# Interface mutations in an antibody Fv designed against the probable leucocin-A immunity protein

A tyrosine on a helix, flanked by hydrophobic side chains and close to a charged loop, marks the site addressed here on the probable leucocin-A immunity protein of Leuconostoc gelidum. All structures and binding changes described are computational predictions, not experimental observations.

Target sequence: MRKNNILLDDAKIYTNKLYLLLIDRKDDAGYGDICDVLFQVSKKLDSTKNVEALINRLVNYIRITASTNRIKFSKDEEAVIIELGVIGQKAGLNGQYMADFSDKSQFYSIFER

Starting Fv: VH: QVQLQESGPGLVKPSETLSLTCTVSGFSTDRNNDHWVRQAPGKGLEWLGVISAFKIPLYNTPFTSRLTISVDTSKNQFSLKLSSVTAADTAVYYCARADRKTIDHWGQGTLVTVSS VL: EIVLTQSPDFQSVTPKEKVTITCRASQSVGKKLHWYQQKPDQSPKLLIKHASELVSGIPSRFSGSGSGTDFTLTINSLEAEDAATYYCQQSDIEQQTFGQGTKLEIK

Modelled complex:
């Protein structure tokens, strides 16, 4: 419980930092999708049972979307994505197999409502 | 149209906590981020921090140990608390709203004096 | 931290002159640089966003240019009402910063 609160706080900090770094490019190809997913993840962080798995899916989505759209992140953007990656790696193998990393809809679960 | 209004005490004693509230009227969107900026008398603008549409604050680095920015969405308000103030914290304090990262609306500003 | 250094700190100017104010960033900010005008005893007012995009309602005598580290605000025919302090601001990184300001006065 206390460990989950520390990890949750870090996930909130780094998703917020990345959002603020990218939001001005929301209308650019790929950046809009990443910003939308960051916002949806931020809404789920307090209610998710597995922060690490959610962040792992987020990071993989970001990397695939950037590759597809030929996005080069700045040094500061990259540093934040790396910190999110550290959180997501704690999900282990289950986090690696849980999702279609290219599918934006995984972050818009109506059922989890 | 968006309007912002600062409120709070104009005089704070050294070592105490400066506390201000900004009331925002008008529509908010998921692209709005709200800022605190201050200006010491005769000096330039100093960015203090932002509270994002995520309701998560981000502070200017020198202030991280003393500054708290929070939001009360039910009242359309966001707040500033700056602890352990000194005379160096005497300034006009502005709340401001950004569309994404571009600040396009400013409050009137309120002078806070730190004095014994 | 990105430091913005404006030039000049102060300029006394004659109406109808062309005025140029510069802002230099300590590292590239792309086009994420904005210009504000602050008249005495007033709040700042956004003039130009994203280096060169004139804000609706701002007179066309104001223009901005530049990208990366070097930026310019130009007032093409100064009016008396343009006497103010001008600030640049960068939003490229999460830690936002303002330049130190450039004060324009009428001769």
């Amino acid at each position: 419980m206390r460990k989950n609160n520390i990890l949750l706080d870090d996930a909130k900090i780094y998703t917020n930092k990345l959002y603020l770094l990218l939001i001005d490019r929301k209308d650019d190809a790929g950046y809009g999708d990443i910003c939308d997913v960051l916002f949806q993840v931020s809404k789920k962080l307090d209610s998710t049972k597995n922060v690490e798995a959610l962040i792992n899916r987020l990071v993989n989505y970001i990397r695939i979307t950037a590759s597809t759209n030929r996005i080069k992140f700045s040094k500061d953007e990259e540093a934040v994505i790396i910190e999110l990656g550290v959180i997501g790696q704690k999900a282990g193998l289950n986090g690696q197999y849980m999702a279609d990393f290219s599918d934006k809809s995984q972050f818009y679960s109506i059922f989890e409502r | 149209q968006v309007q912002l209004q600062e409120s709070g005490p104009g005089l704070v004693k050294p070592s105490e906590t400066l506390s201000l509230t900004c009331t925002v009227s008008g529509f908010s969107t998921d692209r709005n981020n709200d800022h605190w900026v201050r200006q010491a008398p005769g000096k330039g603008l100093e960015w203090l921090g932002v509270i994002s549409a995520f309701k998560i604050p981000l502070y200017n680095t020198p202030f991280t140990s003393r500054l708290t920015i929070s939001v009360d969405t039910s009242k359309n308000q966001f707040s500033l608390k700056l602890s352990s103030v000194t005379a160096a914290d005497t300034a006009v304090y502005y709340c401001a709203r950004a569309d994404r990262k571009t600040i396009d609306h400013w409050g009137q500003g309120t002078l806070v004096t730190v004095s014994s | 931290e990105i430091v913005l250094t404006q030039s000049p700190d102060f300029q006394s100017v004659t109406p109808k002159e062309k005025v140029t104010i510069t802002c230099r960033a300590s590292q590239s900010v792309g086009k994420k640089l904005h210009w504000y005008q602050q008249k005495p005893d007033q709040s700042p007012k956004l003039l130009i966003k994203h280096a060169s995009e004139l804000v609706s309602g701002i007179p066309s005598r104001f223009s901005g240019s530049g990208s990366g580290t070097d930026f310019t605000l130009t007032i093409n025919s100064l009016e008396a009402e343009d006497a103010a302090t001008y600030y640049c601001q960068q939003s490229d990184i999460e830690q936002q910063t303002f330049g130190q300001g450039t004060k324009l006065e009428i001769k």

Numbering is sequential along each chain. Antibody residues carry the label VH or VL, and unlabelled residues belong to the target.

In the starting model, VH Phe54 in CDR-H2 lies against Tyr19, Thr15, Asn16, Leu38, Phe39 and Ser42, while VH Ser52 and VH Ile56 engage Asn16. In CDR-H3, VH Arg100 forms a salt bridge with Asp27, and VH Lys101 reaches across Leu20, Ile23 and Asp24. Each round mutates the best design so far, called the template, and is compared with it.

## Round 1: VH F54S + VH P57T

Predicted affinity falls sharply with VH F54S + VH P57T, and the starting design remains the template. The variant cannot be placed reliably on the target. VH Pro57 only grazes Asn16, whereas VH Phe54 covers a broad patch that includes Tyr19, Leu38 and Phe39. Replacing that ring with a small polar serine is the likelier cause, although the mutations are not tested separately.

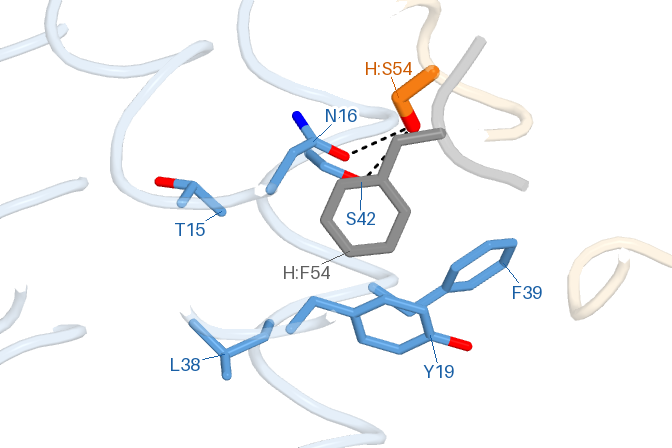
VH F54S, with the old side chain in gray, the new one in orange, and target residues including Tyr19, Leu38 and Phe39 in blue. Dashes in these pictures mark polar contacts in a single prediction; the text goes by what most predictions agree on, which may be fewer bonds.

## Round 2: VH N32Y + VL V55E

The pair VH N32Y + VL V55E scores above the template and is carried forward. Neither position makes steady contact with the target before or after mutation. Elsewhere, VH Arg31 gains a salt bridge with Asp36 and rests against Phe39, while VH Asp30 loses a backbone hydrogen bond to Tyr19. The benefit may be indirect, perhaps through a repositioned CDR-H1.

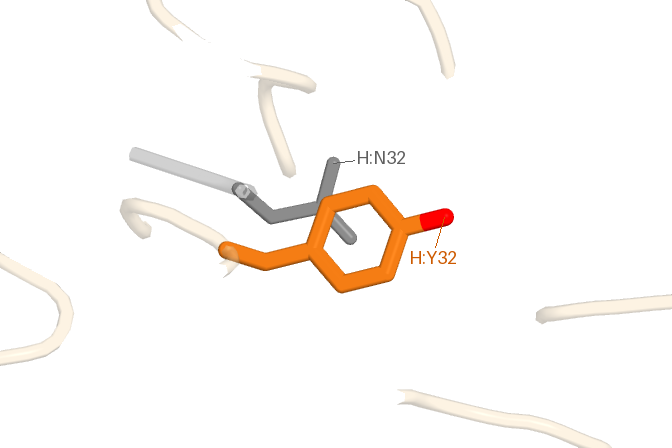
VH N32Y, with no target residue near enough to be drawn.

## Round 3: VH R31Q + VH R100E

VH R31Q + VH R100E leaves predicted affinity about level, and the template is kept. The salt bridges to Asp36 and Asp27 disappear, but so does the proximity of both arginines to the positive Lys26. VH Gln31 hydrogen-bonds to Lys26, Asp36 and, through its backbone, Tyr19, while VH Glu100 still lies against Ile23 and Lys26. New hydrogen bonds and reduced repulsion plausibly offset the lost ion pairs.

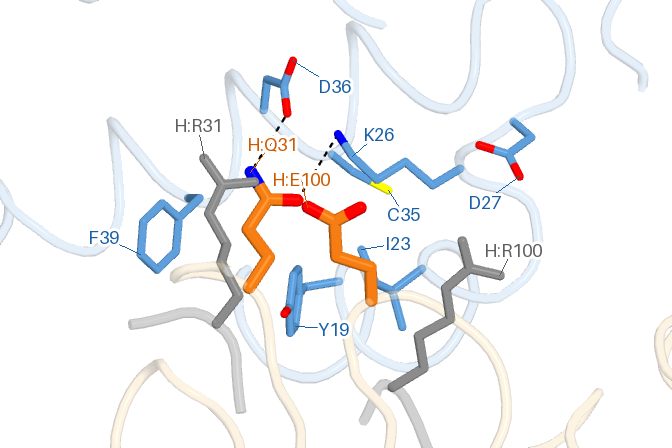
VH R31Q + VH R100E with target Tyr19, Ile23, Lys26, Asp27, Asp36 and Phe39.

## Round 4: VH D30L + VH K101D

With VH D30L + VH K101D, the modelled interaction gets weaker, and neither mutation is retained. VH Lys101 hydrogen-bonds to the Leu20 backbone and touches Leu20, Ile23 and Asp24. Aspartate keeps only the Asp24 contact, where two negative charges now meet and probably repel. VH Leu30 also gives up the contact that VH Asp30 makes with Phe39, so both mutations may contribute.

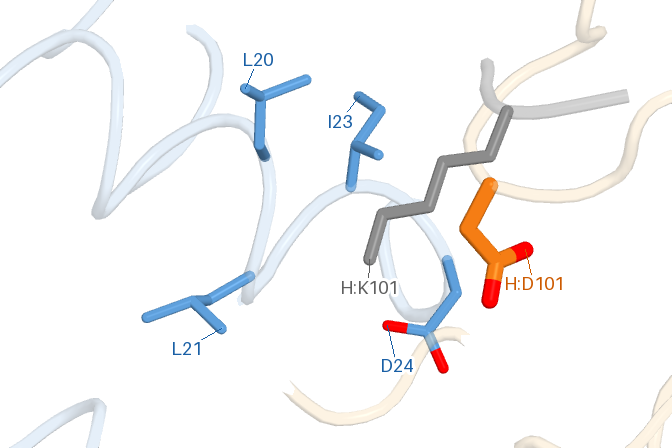
VH K101D beside target Leu20, Leu21, Ile23 and Asp24.

## Round 5: VH K101T + VL I93V

VH K101T + VL I93V raises predicted affinity by a large margin and gives the new template. VH Thr101 trades the lysine's reach to Leu20 and Ile23 for hydrogen bonds to Asp24 from both its backbone and its side chain. A short hydroxyl-bearing residue suits a carboxylate and has little flexibility to lose, which may explain the gain. VL Val93, however, adds a contact with Lys17 while keeping Leu20 and Leu21, so neither mutation can take sole credit.

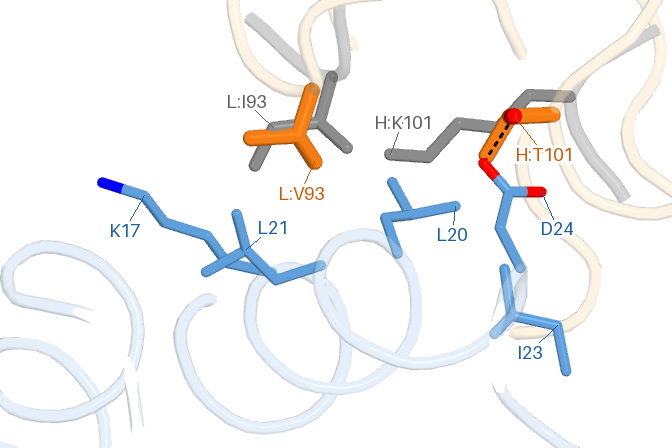
VH K101T + VL I93V with target Lys17, Leu20, Leu21, Ile23 and Asp24.

## Round 6: VH F54S + VH R100Q

The combination VH F54S + VH R100Q is predicted to be severely damaging and is dropped. No dependable pose emerges, so the new contacts are unknown. The mutations remove both the ring that covers Tyr19 and Phe39 and the charge that pairs with Asp27. The resemblance to round 1 points toward VH Ser54, especially as round 3 tolerates losing VH Arg100.

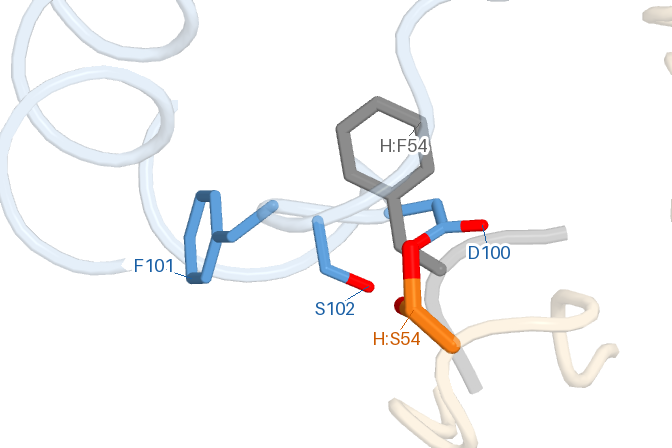
VH F54S, with the old binder laid onto the new pose, near the target's own Asp100, Phe101 and Ser102.

## Round 7: VH S28T + VH L58I

After VH S28T + VH L58I, the modelled interaction gets stronger, and both mutations join the template. VH position 28 has no steady target contact with either side chain, and VH Ile58 only brushes Asn16 and Leu20, as the leucine does. The contacts do not explain the improvement.

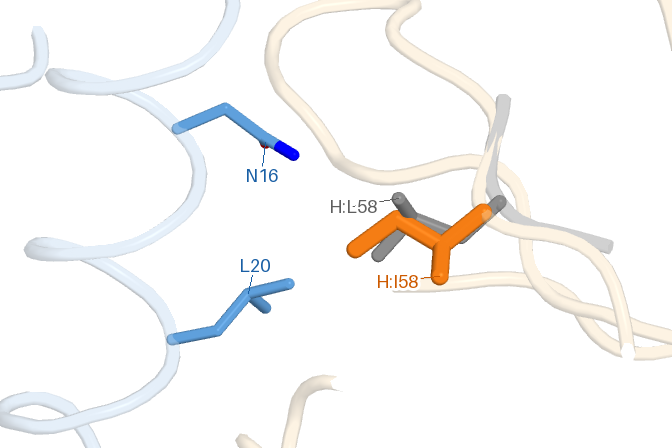
VH L58I near target Asn16 and Leu20.

## Round 8: VH R31F + VH F54L

VH R31F + VH F54L is predicted to be tolerated, without a gain that would change the template. VH Leu54 preserves the phenylalanine's contacts except for Leu38, suggesting that a sizeable hydrophobic side chain can serve here without being aromatic. VH Phe31 leaves Asp36 and Phe39 for Tyr19, Ile23 and Lys26, and this packing may compensate for the missing salt bridge.

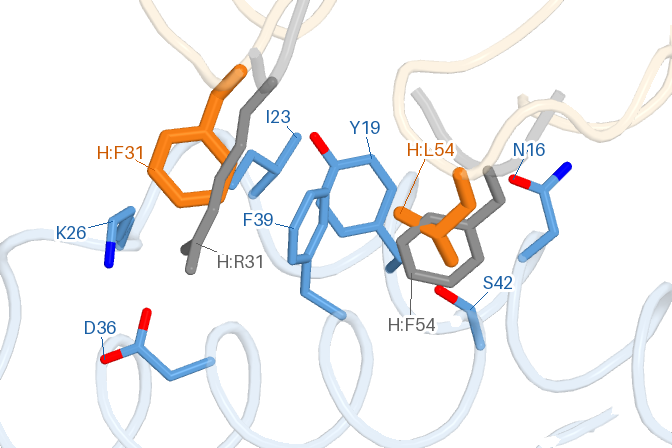
VH R31F + VH F54L with target Asn16, Tyr19, Ile23, Lys26, Asp36 and Phe39.

## Round 9: VH S52T + VH T101R

The variant VH S52T + VH T101R scores below the template and is set aside. VH Thr52 keeps the hydrogen bond to Asn16 and adds packing against Asn16 and Leu20. VH Arg101 behaves like the earlier lysine, reaching the Leu20 backbone but lacking the threonine's hydrogen bonds to Asp24. That exchange probably contributes, as may the withdrawal of VL Val93 from Leu20 and Leu21.

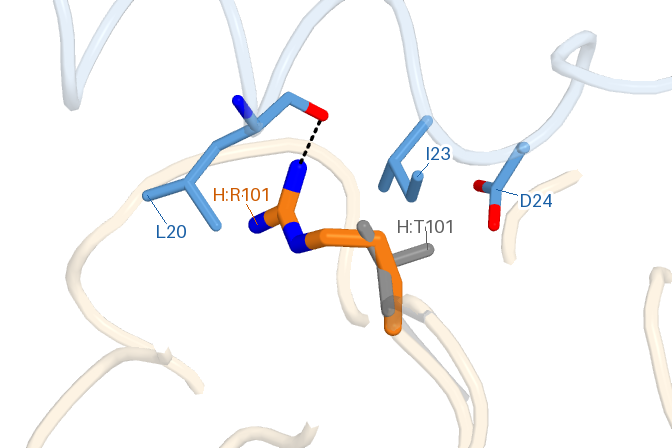
VH T101R beside target Leu20, Ile23 and Asp24.

## Round 10: VH R31K + VH R100E

For VH R31K + VH R100E, predicted affinity is much lower, and the template stands. The replaced arginines pair with Asp36 and Asp27, but the variant's placement is too uncertain to show what happens instead. Because round 3 tolerates the same glutamate alongside VH Gln31, charge reversal alone is an insufficient explanation. Its effect appears to depend on the rest of the design.

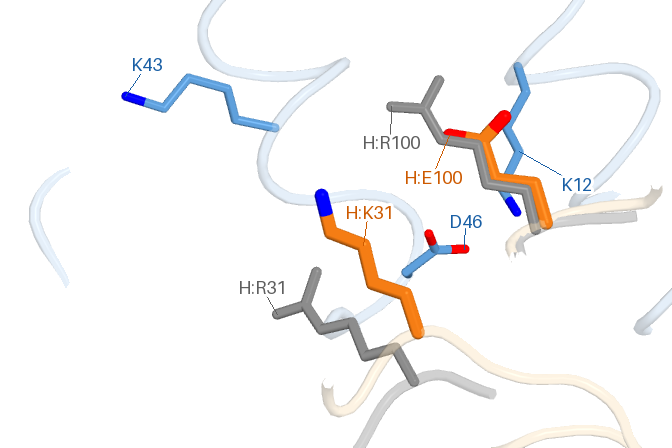
VH R31K + VH R100E, with the old binder laid onto the new pose, near target Lys12, Lys43 and Asp46.

## Round 11: VH R100E + VH T101R

VH R100E + VH T101R scores far below the template and is not adopted. Again the model settles on no trustworthy pose. In the template, these adjacent residues hold the target loop through a salt bridge to Asp27 and hydrogen bonds to Asp24. Changing both may leave CDR-H3 without a secure attachment.

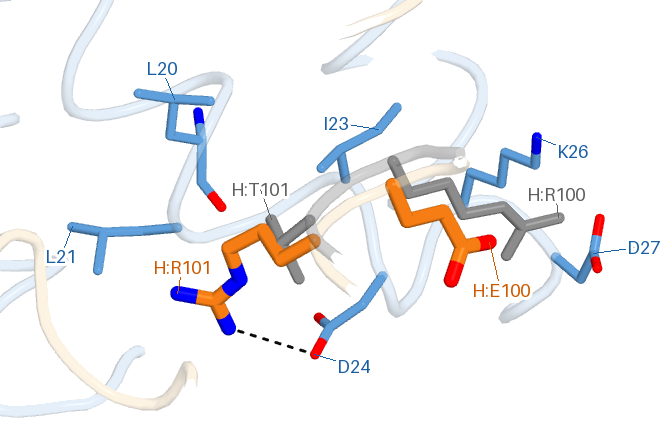
VH R100E + VH T101R with target Leu20, Ile23, Asp24, Lys26 and Asp27.

## Round 12: VH F54L + VH R100E

With VH F54L + VH R100E, predicted affinity is essentially unchanged, as is the template. VH Leu54 again covers the phenylalanine's patch apart from Leu38. VH Glu100 keeps the packing against Ile23, Asp24 and Lys26 and forms a salt bridge with Lys26 in place of Asp27, although it sits near the like charges of Asp24 and Asp27. The loop's mixed charge seems able to offer a partner to either sign.

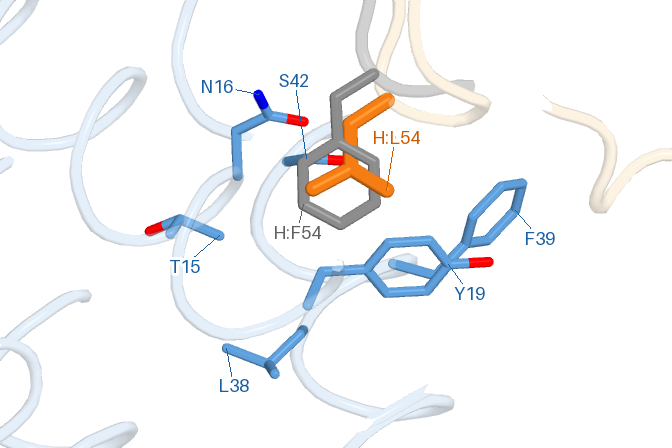
VH F54L among target Thr15, Asn16, Tyr19, Leu38, Phe39 and Ser42.

## Round 13: VH F54L + VL V93S

VH F54L + VL V93S lowers predicted affinity slightly and is not carried forward. VH Leu54 makes the same contacts as in the two rounds where it is tolerated. VL Ser93 loses the valine's hold on Leu20 and Leu21, and neighbouring VL Glu94 no longer rests against Lys17. The small cost therefore more probably comes from CDR-L3.

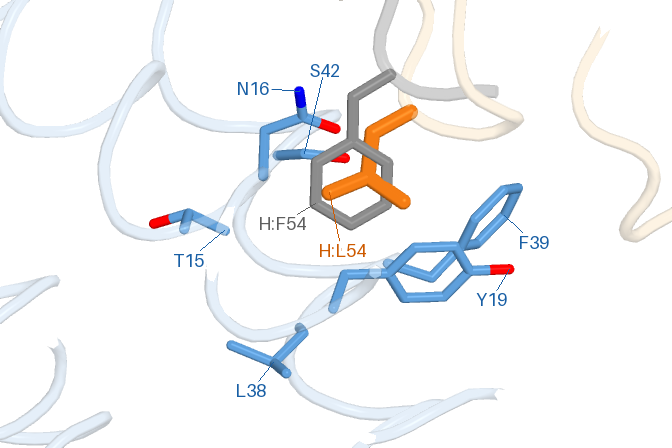
VH F54L facing target residues that include Tyr19, Leu38 and Phe39.

## Round 14: VH R100D + VL E94N

When VH R100D + VL E94N is introduced, predicted affinity falls, so the template is retained. VH Asp100 loses the Asp27 salt bridge and the hydrogen bond to the Asp24 backbone. It sits near the Asp24 charge and, unlike the longer glutamate in round 12, does not reach Lys26. VL Asn94 only skims Lys17, with which VL Glu94 forms a salt bridge. Losing both ion pairs without replacement is a plausible cause.

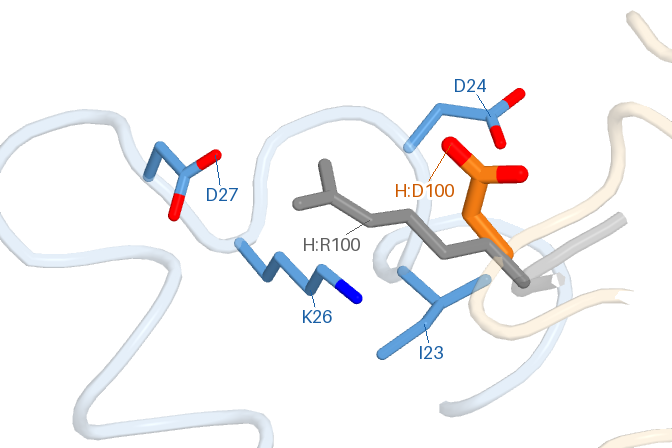
VH R100D beside target Ile23, Asp24, Lys26 and Asp27.

## Round 15: VH R31V + VH F54M

The pair VH R31V + VH F54M scores about level with the template and does not replace it. VH Met54 reaches every residue that the phenylalanine does, including Leu38, consistent with a need for hydrophobic bulk. VH Val31 exchanges Asp36 and Phe39 for Ile23 and Lys26, much as VH Phe31 does in round 8.

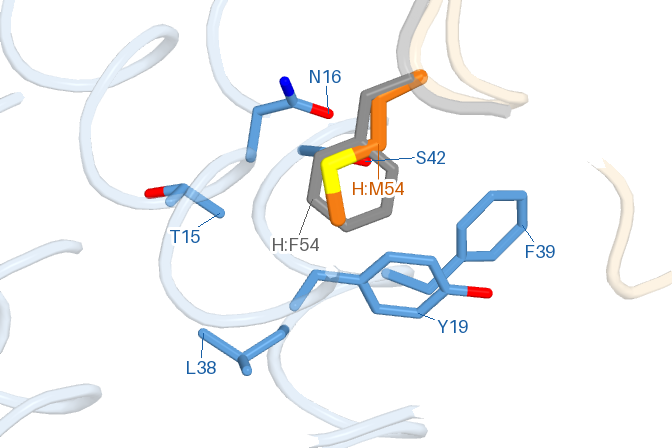
VH F54M among target Thr15, Asn16, Tyr19, Leu38, Phe39 and Ser42.

## Round 16: VH R31G + VH T101R

With VH R31G + VH T101R, the modelled interaction gets much weaker, and the variant is discarded. VH Gly31 loses Asp36 and Phe39 and, lacking a side chain, offers no substitute contact. VH Arg101 keeps a backbone hydrogen bond to Asp24 but not the threonine's side-chain bond, and VH Arg100 also lets go of Asp24. Simultaneous losses in CDR-H1 and CDR-H3 may account for the size of the drop.

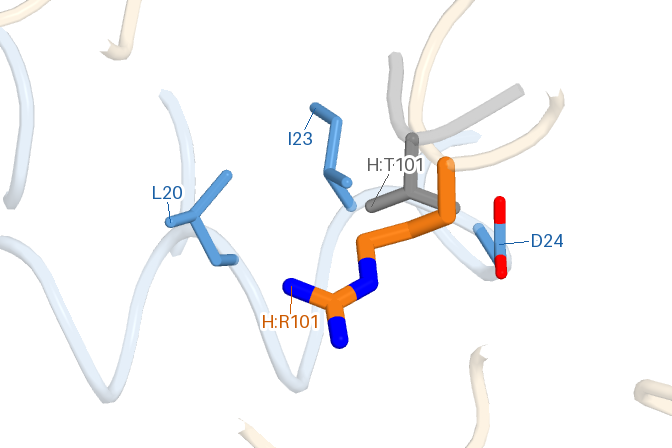
VH T101R with target Leu20, Ile23 and Asp24.

## Round 17: VH T101K + VL E94H

VH T101K + VL E94H is predicted to be strongly damaging, leaving the template in place. The restored lysine bonds to the Leu20 backbone at the expense of the hydrogen bonds to Asp24. VL His94 touches Lys17, Leu20 and Leu21 and bonds to the Lys17 backbone, but the salt bridge is gone. VH Arg31 also disengages from Asp36 and Phe39, so the cost is probably spread across the interface.

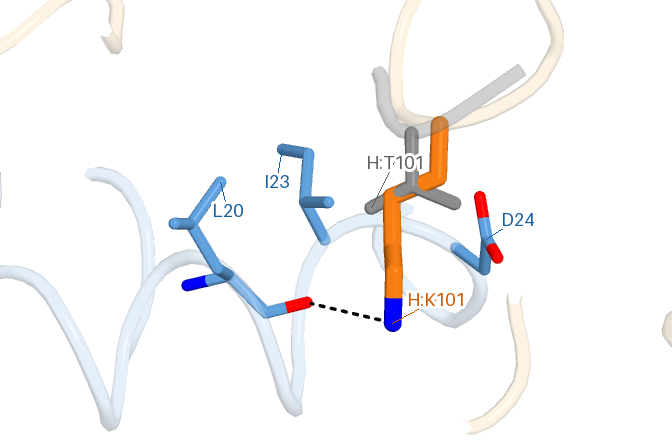
VH T101K beside target Leu20, Ile23 and Asp24.

## The final design and the preferences of the target

The best design is the template established in round 7, carrying VH S28T + N32Y + L58I + K101T and VL V55E + I93V. Its predicted affinity is far higher than that of the starting Fv, and its interface is modelled with confidence.

Final Fv: VH: QVQLQESGPGLVKPSETLSLTCTVSGFTTDRYNDHWVRQAPGKGLEWLGVISAFKIPIYNTPFTSRLTISVDTSKNQFSLKLSSVTAADTAVYYCARADRTTIDHWGQGTLVTVSS VL: EIVLTQSPDFQSVTPKEKVTITCRASQSVGKKLHWYQQKPDQSPKLLIKHASELESGIPSRFSGSGSGTDFTLTINSLEAEDAATYYCQQSDVEQQTFGQGTKLEIK

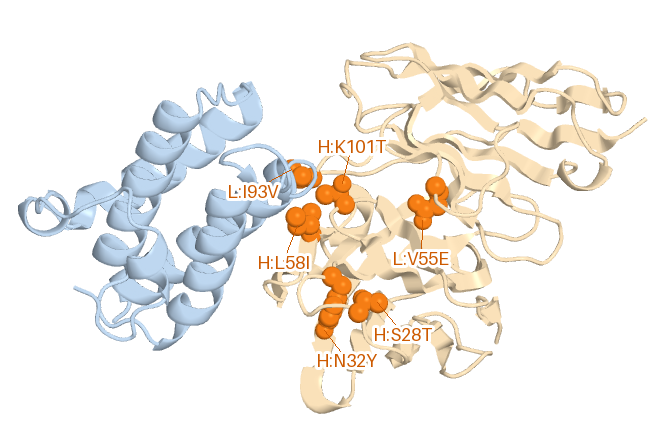
The final complex, with the target in pale blue, the binder in pale orange and side chains that differ from the start as orange spheres.

Because the mutations come in pairs, preferences at single positions are inferences. The predictions favor a large hydrophobic residue at VH position 54, whether phenylalanine, leucine or methionine, to cover Tyr19 and Phe39, with VH Ser52 and VH Ile56 alongside at Asn16. At VH position 101 they favor threonine, which hydrogen-bonds to Asp24 through both backbone and side chain. In CDR-L3 they favor a small hydrophobic residue at VL position 93, against Leu20 and Leu21, and glutamate at VL position 94, opposite Lys17.

VH positions 31 and 100 are more permissive. Arginine serves at both, and glutamine, phenylalanine or valine can find other contacts at VH position 31. Glutamate at VH position 100 is tolerated in some combinations but accompanies the loss of a reliable pose in others. The predictions disfavor designs with serine at VH position 54, a charged residue of either sign at VH position 101, or mutations that surrender a salt bridge and supply little in return, such as VH R31G, VH R100D and VL E94N.